The target is an ArsR family transcription regulator from Bacillales.

Target sequence: MQDIFKAMADPTRREIISILIQQDLTVKEINKRINIPDSTLSHHLEILYRSGLVSKRRSGTFILYSASLSVLEEFIAFISLKFTKT

Starting binder sequence: NPDDEDEKKAFIEAVKDIAKLLPEEQKGKFEELIEKIENADDDELFELLFEILEIAEEEDNGDELIQKIFRSLPKKLKEKFKRWIRKIRQ

Computed backbone of the complex, before any changes:
């Protein structure tokens, strides 16, 4: 869980997750919605990838990013237990 | 709303109490967050919650600290967190 909290602390990274839940996208497609410097977006995607919240695969000459639904559900289950125990 | 301000004040006090339990190098991070919390609107407070949780999780007793944080959350923030979870699960 440690890396997931760090990855989700930034509002831009949370927005990227919300977008990727709906559709797998390339870096260019993500940035059409977020509109930030390319190097900044690449940094956010690396943090999300290392946390396990997103995965990536090659699609032709581009990299396609996906939200990791199993990781998200595990995180939600963890947090939900904290609410029920209190 | 007076009830909201009372709950936010109680949350800030709980975060200050948690800060006293942290190593010296982590106390500075919490103090900066406390100042931001005092001035934050509801959306900013939700963002700061994740930063607080990150710091708490790094500690050996992180599970206990996280439980304390969730117990002290204002009701509106608890509801916002639950709604965000439901949005992700759709």
């Amino acid at each position: 869980m440690q890396d997931i909290f760090k990855a989700m602390a930034d509002p831009t990274r949370r927005e990227i997750i919300s977008i990727l839940i709906q559709q797998d996208l390339t870096v260019k497609e993500i940035n059409k919605r977020i509109n930030i410097p390319d190097s900044t977006l690449s940094h956010h995607l690396e943090i999300l990838y290392r946390s396990g919240l997103v995965s990536k695969r090659r699609s032709g000459t581009f990299i396609l990013y996906s939200a990791s639904l199993s990781v998200l559900e595990e995180f939600i289950a963890f947090i939900s237990l904290k609410f029920t125990k209190t | 709303n007076p009830d909201d301000e009372d709950e936010k004040k109680a949350f800030i006090e709980a975060v200050k109490d948690i800060a006293k339990l942290l190593p010296e190098e982590q106390k500075g991070k919490f103090e900066e967050l406390i100042e931001k919390i005092e001035n934050a609107d509801d959306d900013e407070l939700f963002e700061l919650l994740f930063e607080i949780l990150e710091i708490a999780e790094e500690e050996d007793n992180g599970d206990e600290l996280i439980q304390k944080i969730f117990r002290s959350l204002p009701k509106k923030l608890k509801e916002k967190f639950k709604r965000w979870i439901r949005k992700i699960r759709q």

All structures and outcomes here are computed rather than measured, with each effect drawn from a comparison of predicted interfaces.

## Step 1: position 66

Changing isoleucine 66 to leucine, in binder helix 4, gives a variant on a par with the starting design in silico. Neither adopts a reliable pose on the target, so there are no contacts to compare. The starting sequence remains the working design.

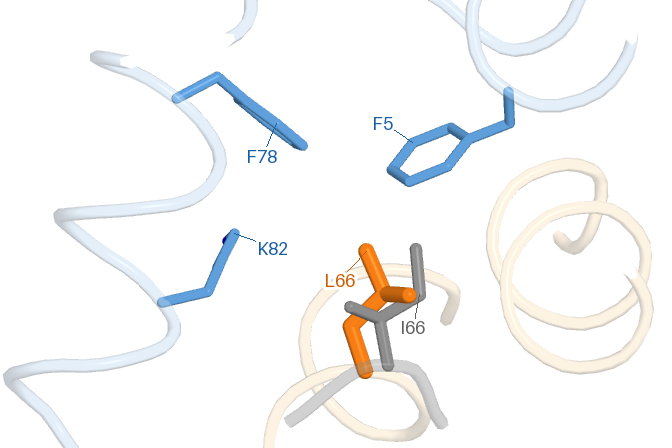
Isoleucine 66 to leucine, with the old side chain in gray, the new one in orange, and target Phe5, Phe78 and Lys82 in blue. Each close-up shows one of several predicted models, with close polar atoms joined by dashes; the text goes by what most predictions agree on, which may be fewer bonds.

## Step 2: positions 57 and 66

Glutamate 57 to glutamine in binder helix 3, together with isoleucine 66 to valine, roughly matches the working design. Removing a charge and shortening a hydrophobic side chain leaves the binder's placement unresolved, and neither substitution is kept.

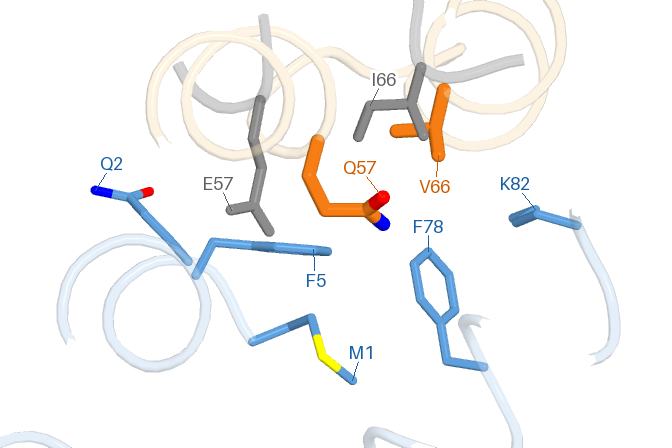
Glutamate 57 to glutamine and isoleucine 66 to valine, with target Gln2, Phe5, Phe78 and Lys82.

## Step 3: positions 50 and 88

A binder carrying phenylalanine 50 to valine in helix 3 and isoleucine 88 to phenylalanine in helix 5 underperforms the working design. With no dependable pose before or after, contacts cannot explain the loss. Both substitutions are dropped.

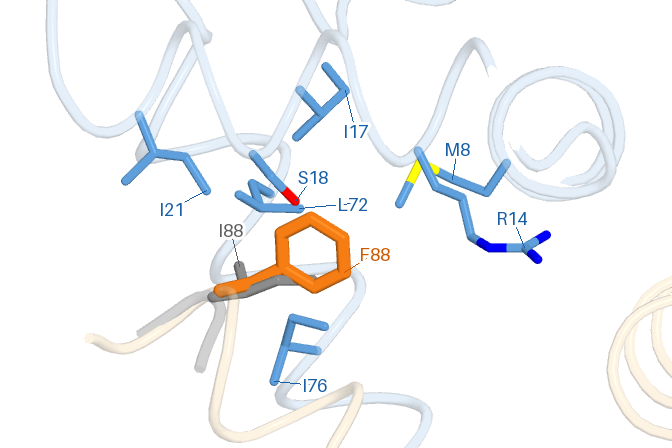
Isoleucine 88 to phenylalanine, with target residues including Met8, Ile17, Ile21 and Ile76.

## Step 4: positions 50 and 88

Pairing phenylalanine 50 to valine with isoleucine 88 to tyrosine also underperforms and is discarded. The pose is still uncertain. The shared valine, the aromatic ring at binder position 88, or both could account for this result and the previous one.

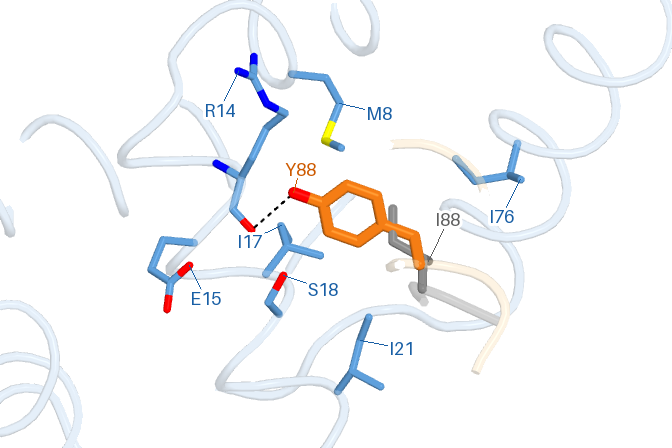
Isoleucine 88 to tyrosine, with target residues including Arg14, Ile17, Ile21 and Ile76.

## Step 5: positions 42 and 78

With aspartate 42 to valine in helix 3 and lysine 78 to alanine in helix 5, the binder outperforms the working design by a wide margin in silico. A well-defined pose now emerges, yet binder Val42 makes no consistent target contact, and Ala78 only grazes target Phe83.

These contacts do not explain so large a gain. Removing the two charged side chains may favor a binder conformation that suits the target, but their effects cannot be separated. Both substitutions enter the working design.

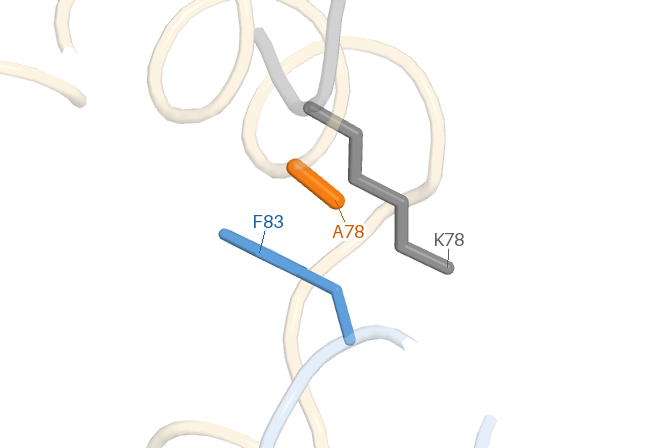
Lysine 78 to alanine, with target Phe83.

## Step 6: positions 57 and 81

The combination of glutamate 57 to serine and phenylalanine 81 to leucine, in binder helices 3 and 5, underperforms the working design. Binder Glu57 rests against target Asp3 and Phe5 and hydrogen bonds to the backbone of Phe5 and Lys6. Serine avoids the like charge of Asp3, contacting target Gln2 and Phe5 and forming a backbone hydrogen bond with Gln2.

Binder Phe81 lies against target Ile79 and Phe83, whereas leucine scarcely reaches Ile79. Binder Gln90 also loses its backbone hydrogen bond with target Gln22. Reduced hydrophobic packing is a plausible cause, though this pair does not isolate it. Neither substitution is retained.

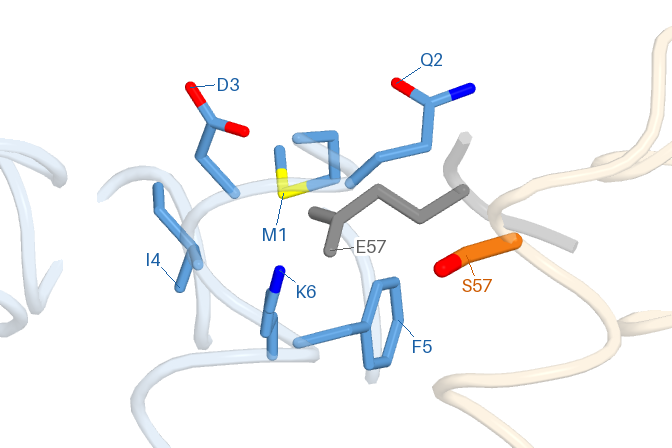
Glutamate 57 to serine, with target Met1 through Lys6.

## Step 7: position 81

On its own, phenylalanine 81 to arginine greatly underperforms the working design and is rejected. The ring that covers target Ile79 and Phe83 gives way to a charged group, and the binder no longer settles into a clear pose. This patch probably needs a large nonpolar partner, which also fits the leucine result.

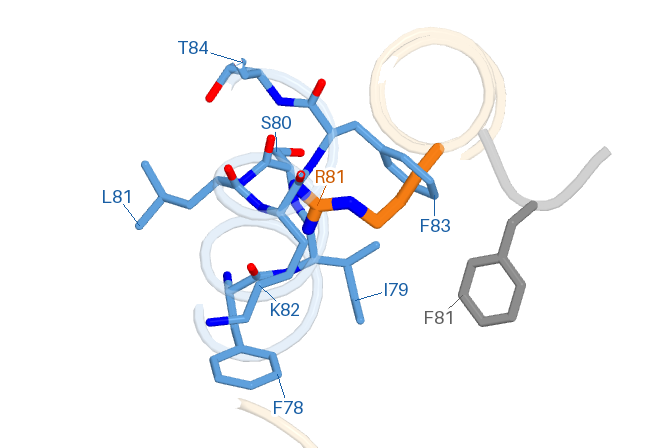
Phenylalanine 81 to arginine, overlaid on the earlier design's pose, with target Phe78 through Thr84.

## Step 8: position 47

Changing glutamate 47 to leucine, in binder helix 3, underperforms by a large margin. Glu47 forms a salt bridge with target Arg14 that leucine cannot make, and the variant's placement becomes uncertain. The charge pair appears to help anchor the helix, and the working design keeps it.

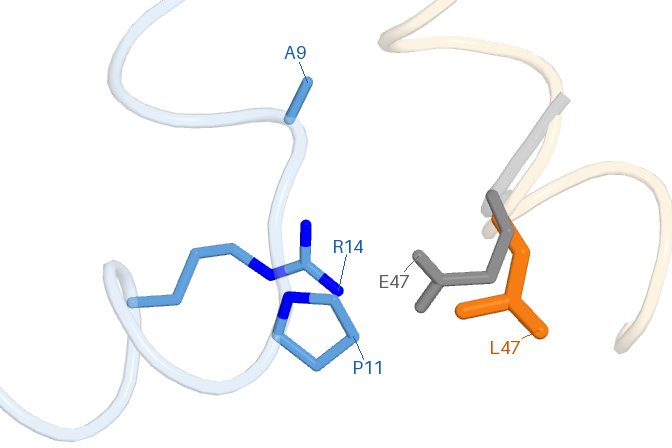
Glutamate 47 to leucine, overlaid on the earlier design's pose, with target Ala9, Pro11 and Arg14.

## Step 9: position 66

The substitution of isoleucine 66 to tryptophan in helix 4 underperforms the working design in silico. Binder Ile66 contacts target Phe5 and Phe78, and tryptophan extends that reach to Ile79 and Lys82. Binder Glu54 gains contact with target Gln2 and Phe5, as does binder Glu57 with target Phe78.

However, the binder loses the Glu47 salt bridge to target Arg14, the Phe70 contact with target Ile79 and the Gln90 hydrogen bond to target Gln22. The bulky ring seems to add local packing at the expense of more valuable interactions elsewhere. Ile66 stays.

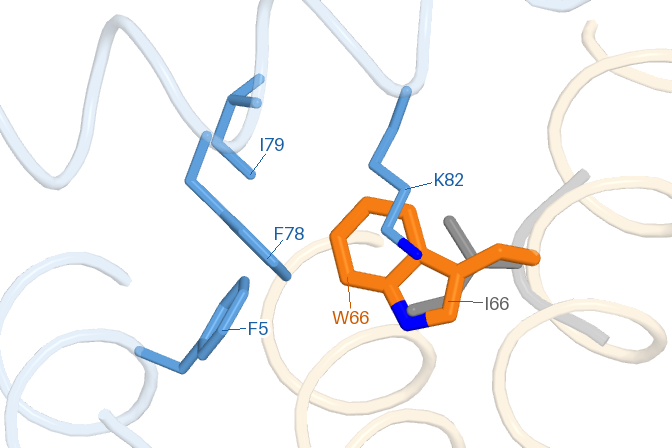
Isoleucine 66 to tryptophan, with the old binder overlaid on the new pose beside target Phe5, Phe78, Ile79 and Lys82.

## Step 10: position 71

Arginine 71 to glutamine, in binder helix 4, outperforms the working design and is carried forward. Both side chains make only glancing contact with target Lys85, so packing offers no explanation. Removing a positive charge near that lysine may ease electrostatic repulsion while keeping the site polar.

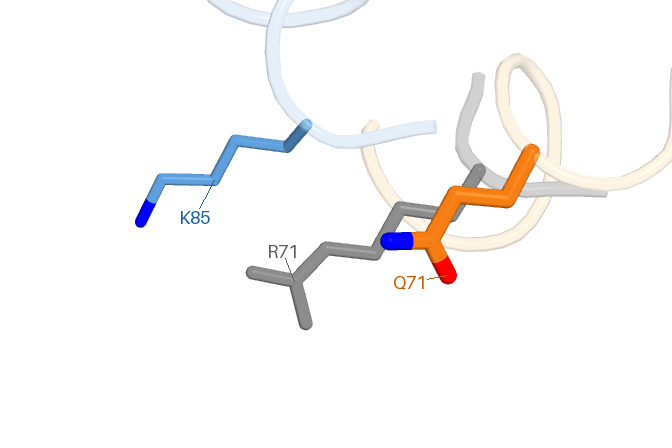
Arginine 71 to glutamine, with target Lys85.

## Step 11: position 54

A variant with glutamate 54 to lysine in helix 3 underperforms sharply and is not kept. Binder Glu54 lies against target Phe5 and Lys6, while lysine retains only the Lys6 contact, and the binder shifts on the target. Binder Glu57 leaves target Asp3 and loses a hydrogen bond to the backbone of target Ile4. New packing of binder Ala78 on target Phe83 and binder Ile88 on target Ile21 does not compensate. Placing a positive charge beside target Lys6 is a likely cause of the disruption.

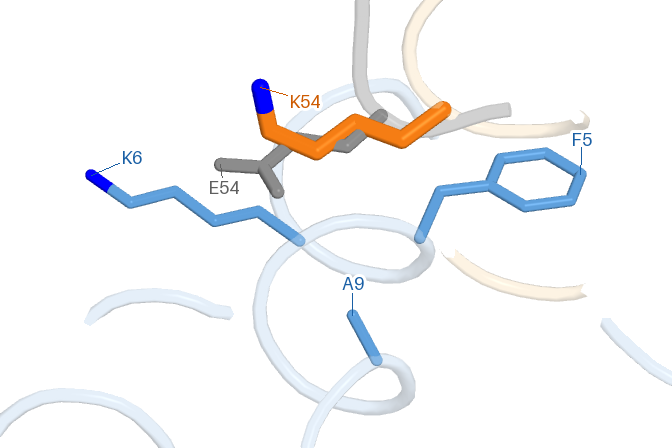
Glutamate 54 to lysine, with target Phe5, Lys6 and Ala9.

## Step 12: positions 73 and 78

Together, leucine 73 to arginine in a binder loop and alanine 78 to leucine in helix 5 heavily underperform the working design. Binder Leu73 sits against target Phe83, which Ala78 also brushes, and the variant has no reliable pose. A charge beside that aromatic ring, crowding from the larger residue at 78, or both could be responsible. The working design is unchanged.

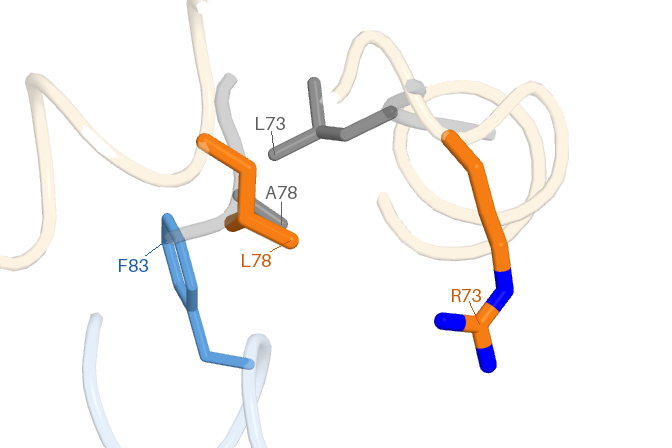
Leucine 73 to arginine and alanine 78 to leucine, with target Phe83.

## Step 13: positions 50 and 57

Phenylalanine 50 to tyrosine with glutamate 57 to arginine, both in binder helix 3, greatly underperforms in silico. In the working design, Phe50 nestles against target Met8, Ala9 and Arg14, and Glu57 hydrogen bonds to the target backbone from Ile4 to Lys6. The variant cannot be placed with confidence.

Tyrosine may force a hydroxyl into a snug, largely nonpolar site, while arginine is long and cannot accept hydrogen bonds as glutamate does. Either could explain the loss, and both are dropped.

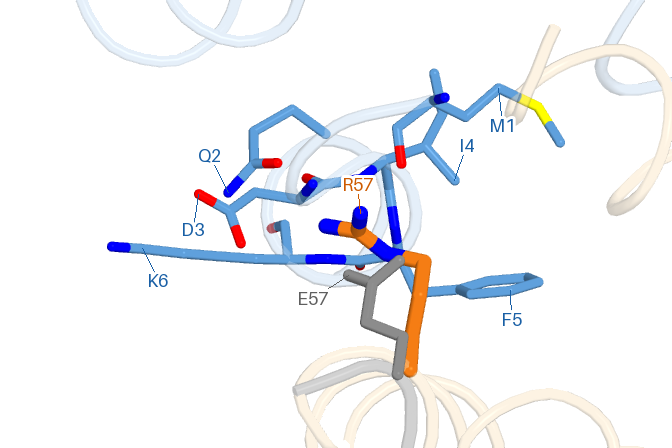
Glutamate 57 to arginine, overlaid on the earlier design's pose, with target Met1 through Lys6.

## Step 14: position 47

Changing glutamate 47 to tryptophan in binder helix 3 underperforms by a wide margin. As with leucine, the salt bridge to target Arg14 is removed and the pose becomes ill-defined. Two hydrophobic residues of different sizes now give the same result, suggesting that the negative charge is what matters. Glu47 is retained.

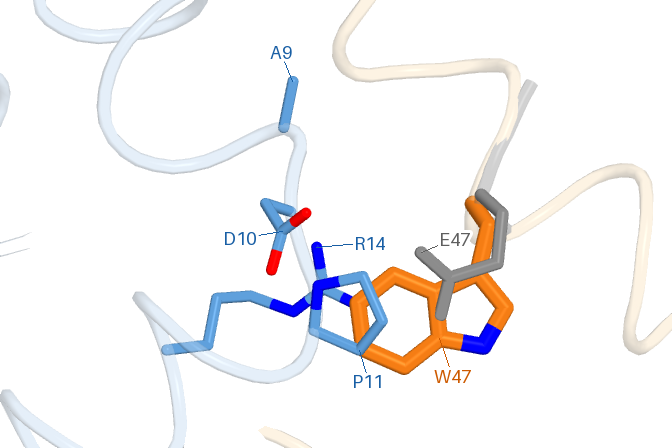
Glutamate 47 to tryptophan, overlaid on the earlier design's pose, with target Ala9, Asp10, Pro11 and Arg14.

## Step 15: positions 57 and 85

A binder with glutamate 57 to alanine in helix 3 and isoleucine 85 to methionine in helix 5 outperforms the working design. Ala57 gives up glutamate's hydrogen bonds to the target backbone, but still touches target Phe5 and puts no negative charge near target Asp3. Binder Ile85 contacts target Ile76 and Ile79, whereas the longer, more flexible methionine meets Ile79 and Phe83.

Binder Glu54, Glu58 and Asp63 also gain contacts with target Ala9, Gln2 and Phe78, respectively. Relief of repulsion and fuller coverage of target Phe83 may both contribute, but neither is tested alone. Both substitutions join the working design.

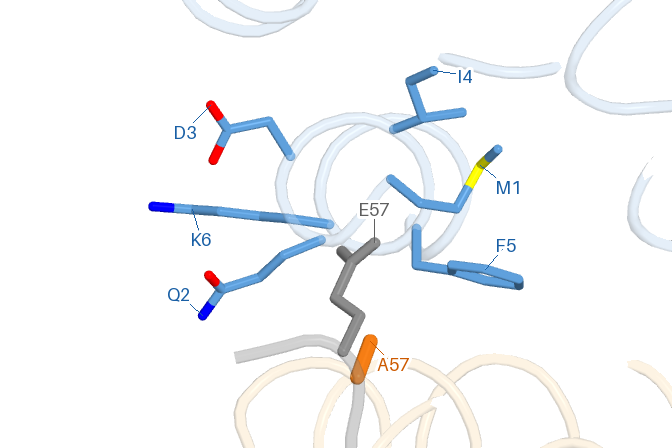
Glutamate 57 to alanine, with target Met1 through Lys6.

## Step 16: position 66

Isoleucine 66 to valine, now the sole substitution, underperforms the working design severely. From helix 4, binder Ile66 at this stage spans target Phe5, Phe78 and Lys82, while valine, one carbon smaller, reaches only Phe5. Isoleucine appears to be the size that bridges the two target rings, and it stays. The neutral outcome with valine in step 2 probably reflects the lack of a settled interface to disrupt.

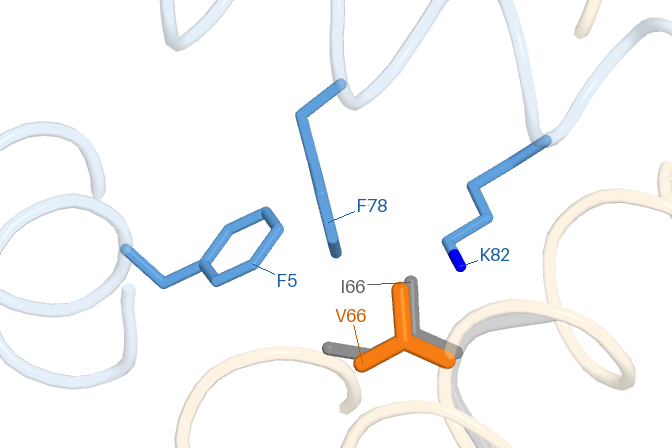
Isoleucine 66 to valine, with target Phe5, Phe78 and Lys82.

## Step 17: position 88

With isoleucine 88 to leucine in helix 5, the binder outperforms the working design in silico. Ile88 touches only target Ile76, whereas leucine also reaches target Ile21 and Phe75. Binder Gln71 gains a hydrogen bond to the backbone of target Lys82.

Leucine branches farther from the backbone, which probably fits this hydrophobic pocket better without added bulk. The aromatic residues of steps 3 and 4 offer no clean comparison, since they accompany a change at position 50. Leu88 is kept.

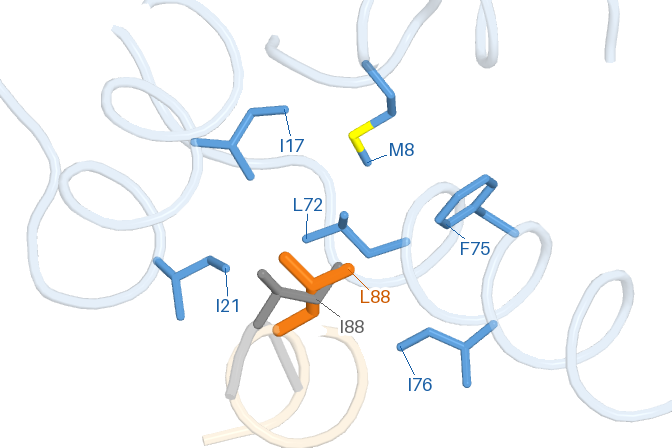
Isoleucine 88 to leucine, with target residues including Ile21, Phe75 and Ile76.

## The resulting design

The design from step 17 is the best overall. It far outperforms the start in silico and has a confidently predicted interface. It carries aspartate 42 to valine, glutamate 57 to alanine, arginine 71 to glutamine, lysine 78 to alanine, isoleucine 85 to methionine and isoleucine 88 to leucine.

Final binder sequence: NPDDEDEKKAFIEAVKDIAKLLPEEQKGKFEELIEKIENADVDELFELLFEILEIAAEEDNGDELIQKIFQSLPKKLAEKFKRWMRKLRQ

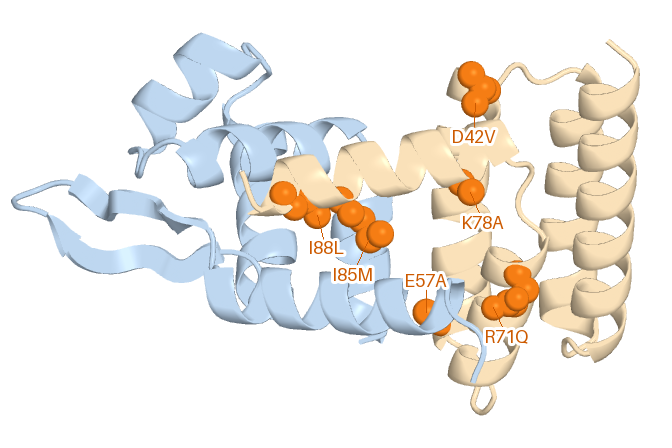
The final complex, with the target in pale blue, the binder in pale orange and the side chains that differ from the start as orange spheres.

## What the predictions favor

The predictions favor a broad hydrophobic face on binder helices 3 to 5, with side chains closely matched in size and shape to the target. Binder Ile66 bridges target Phe5 and Phe78, and Leu88 fits against target Ile21, Phe75 and Ile76. Binder Phe70, Leu73, Phe81 and Met85 cover the patch formed by target Ile79 and Phe83, with an aromatic ring apparently preferred at 81. The rings of binder Phe50 and Trp84 meet target Met8 and Arg14, although neither is varied alone.

Around this face, the predictions favor glutamate at binder position 47, opposite target Arg14, and at 54, beside target Lys6. Neutral glutamine is preferred to arginine at 71. Small alanines at 57 and 78, like Val42 and Met85, are supported only as members of pairs. The salt bridge from binder Arg89 to target Glu73 and the hydrogen bond from binder Gln90 to target Gln22 add polar contacts that are not tested directly.

The changes to avoid, by these predictions, are hydrophobic replacements for binder Glu47, a positive charge at 54 or 81 (and possibly at 57 or 73), and a smaller or much larger side chain at 66. Extra local packing appears to help only when the rest of the interface stays intact.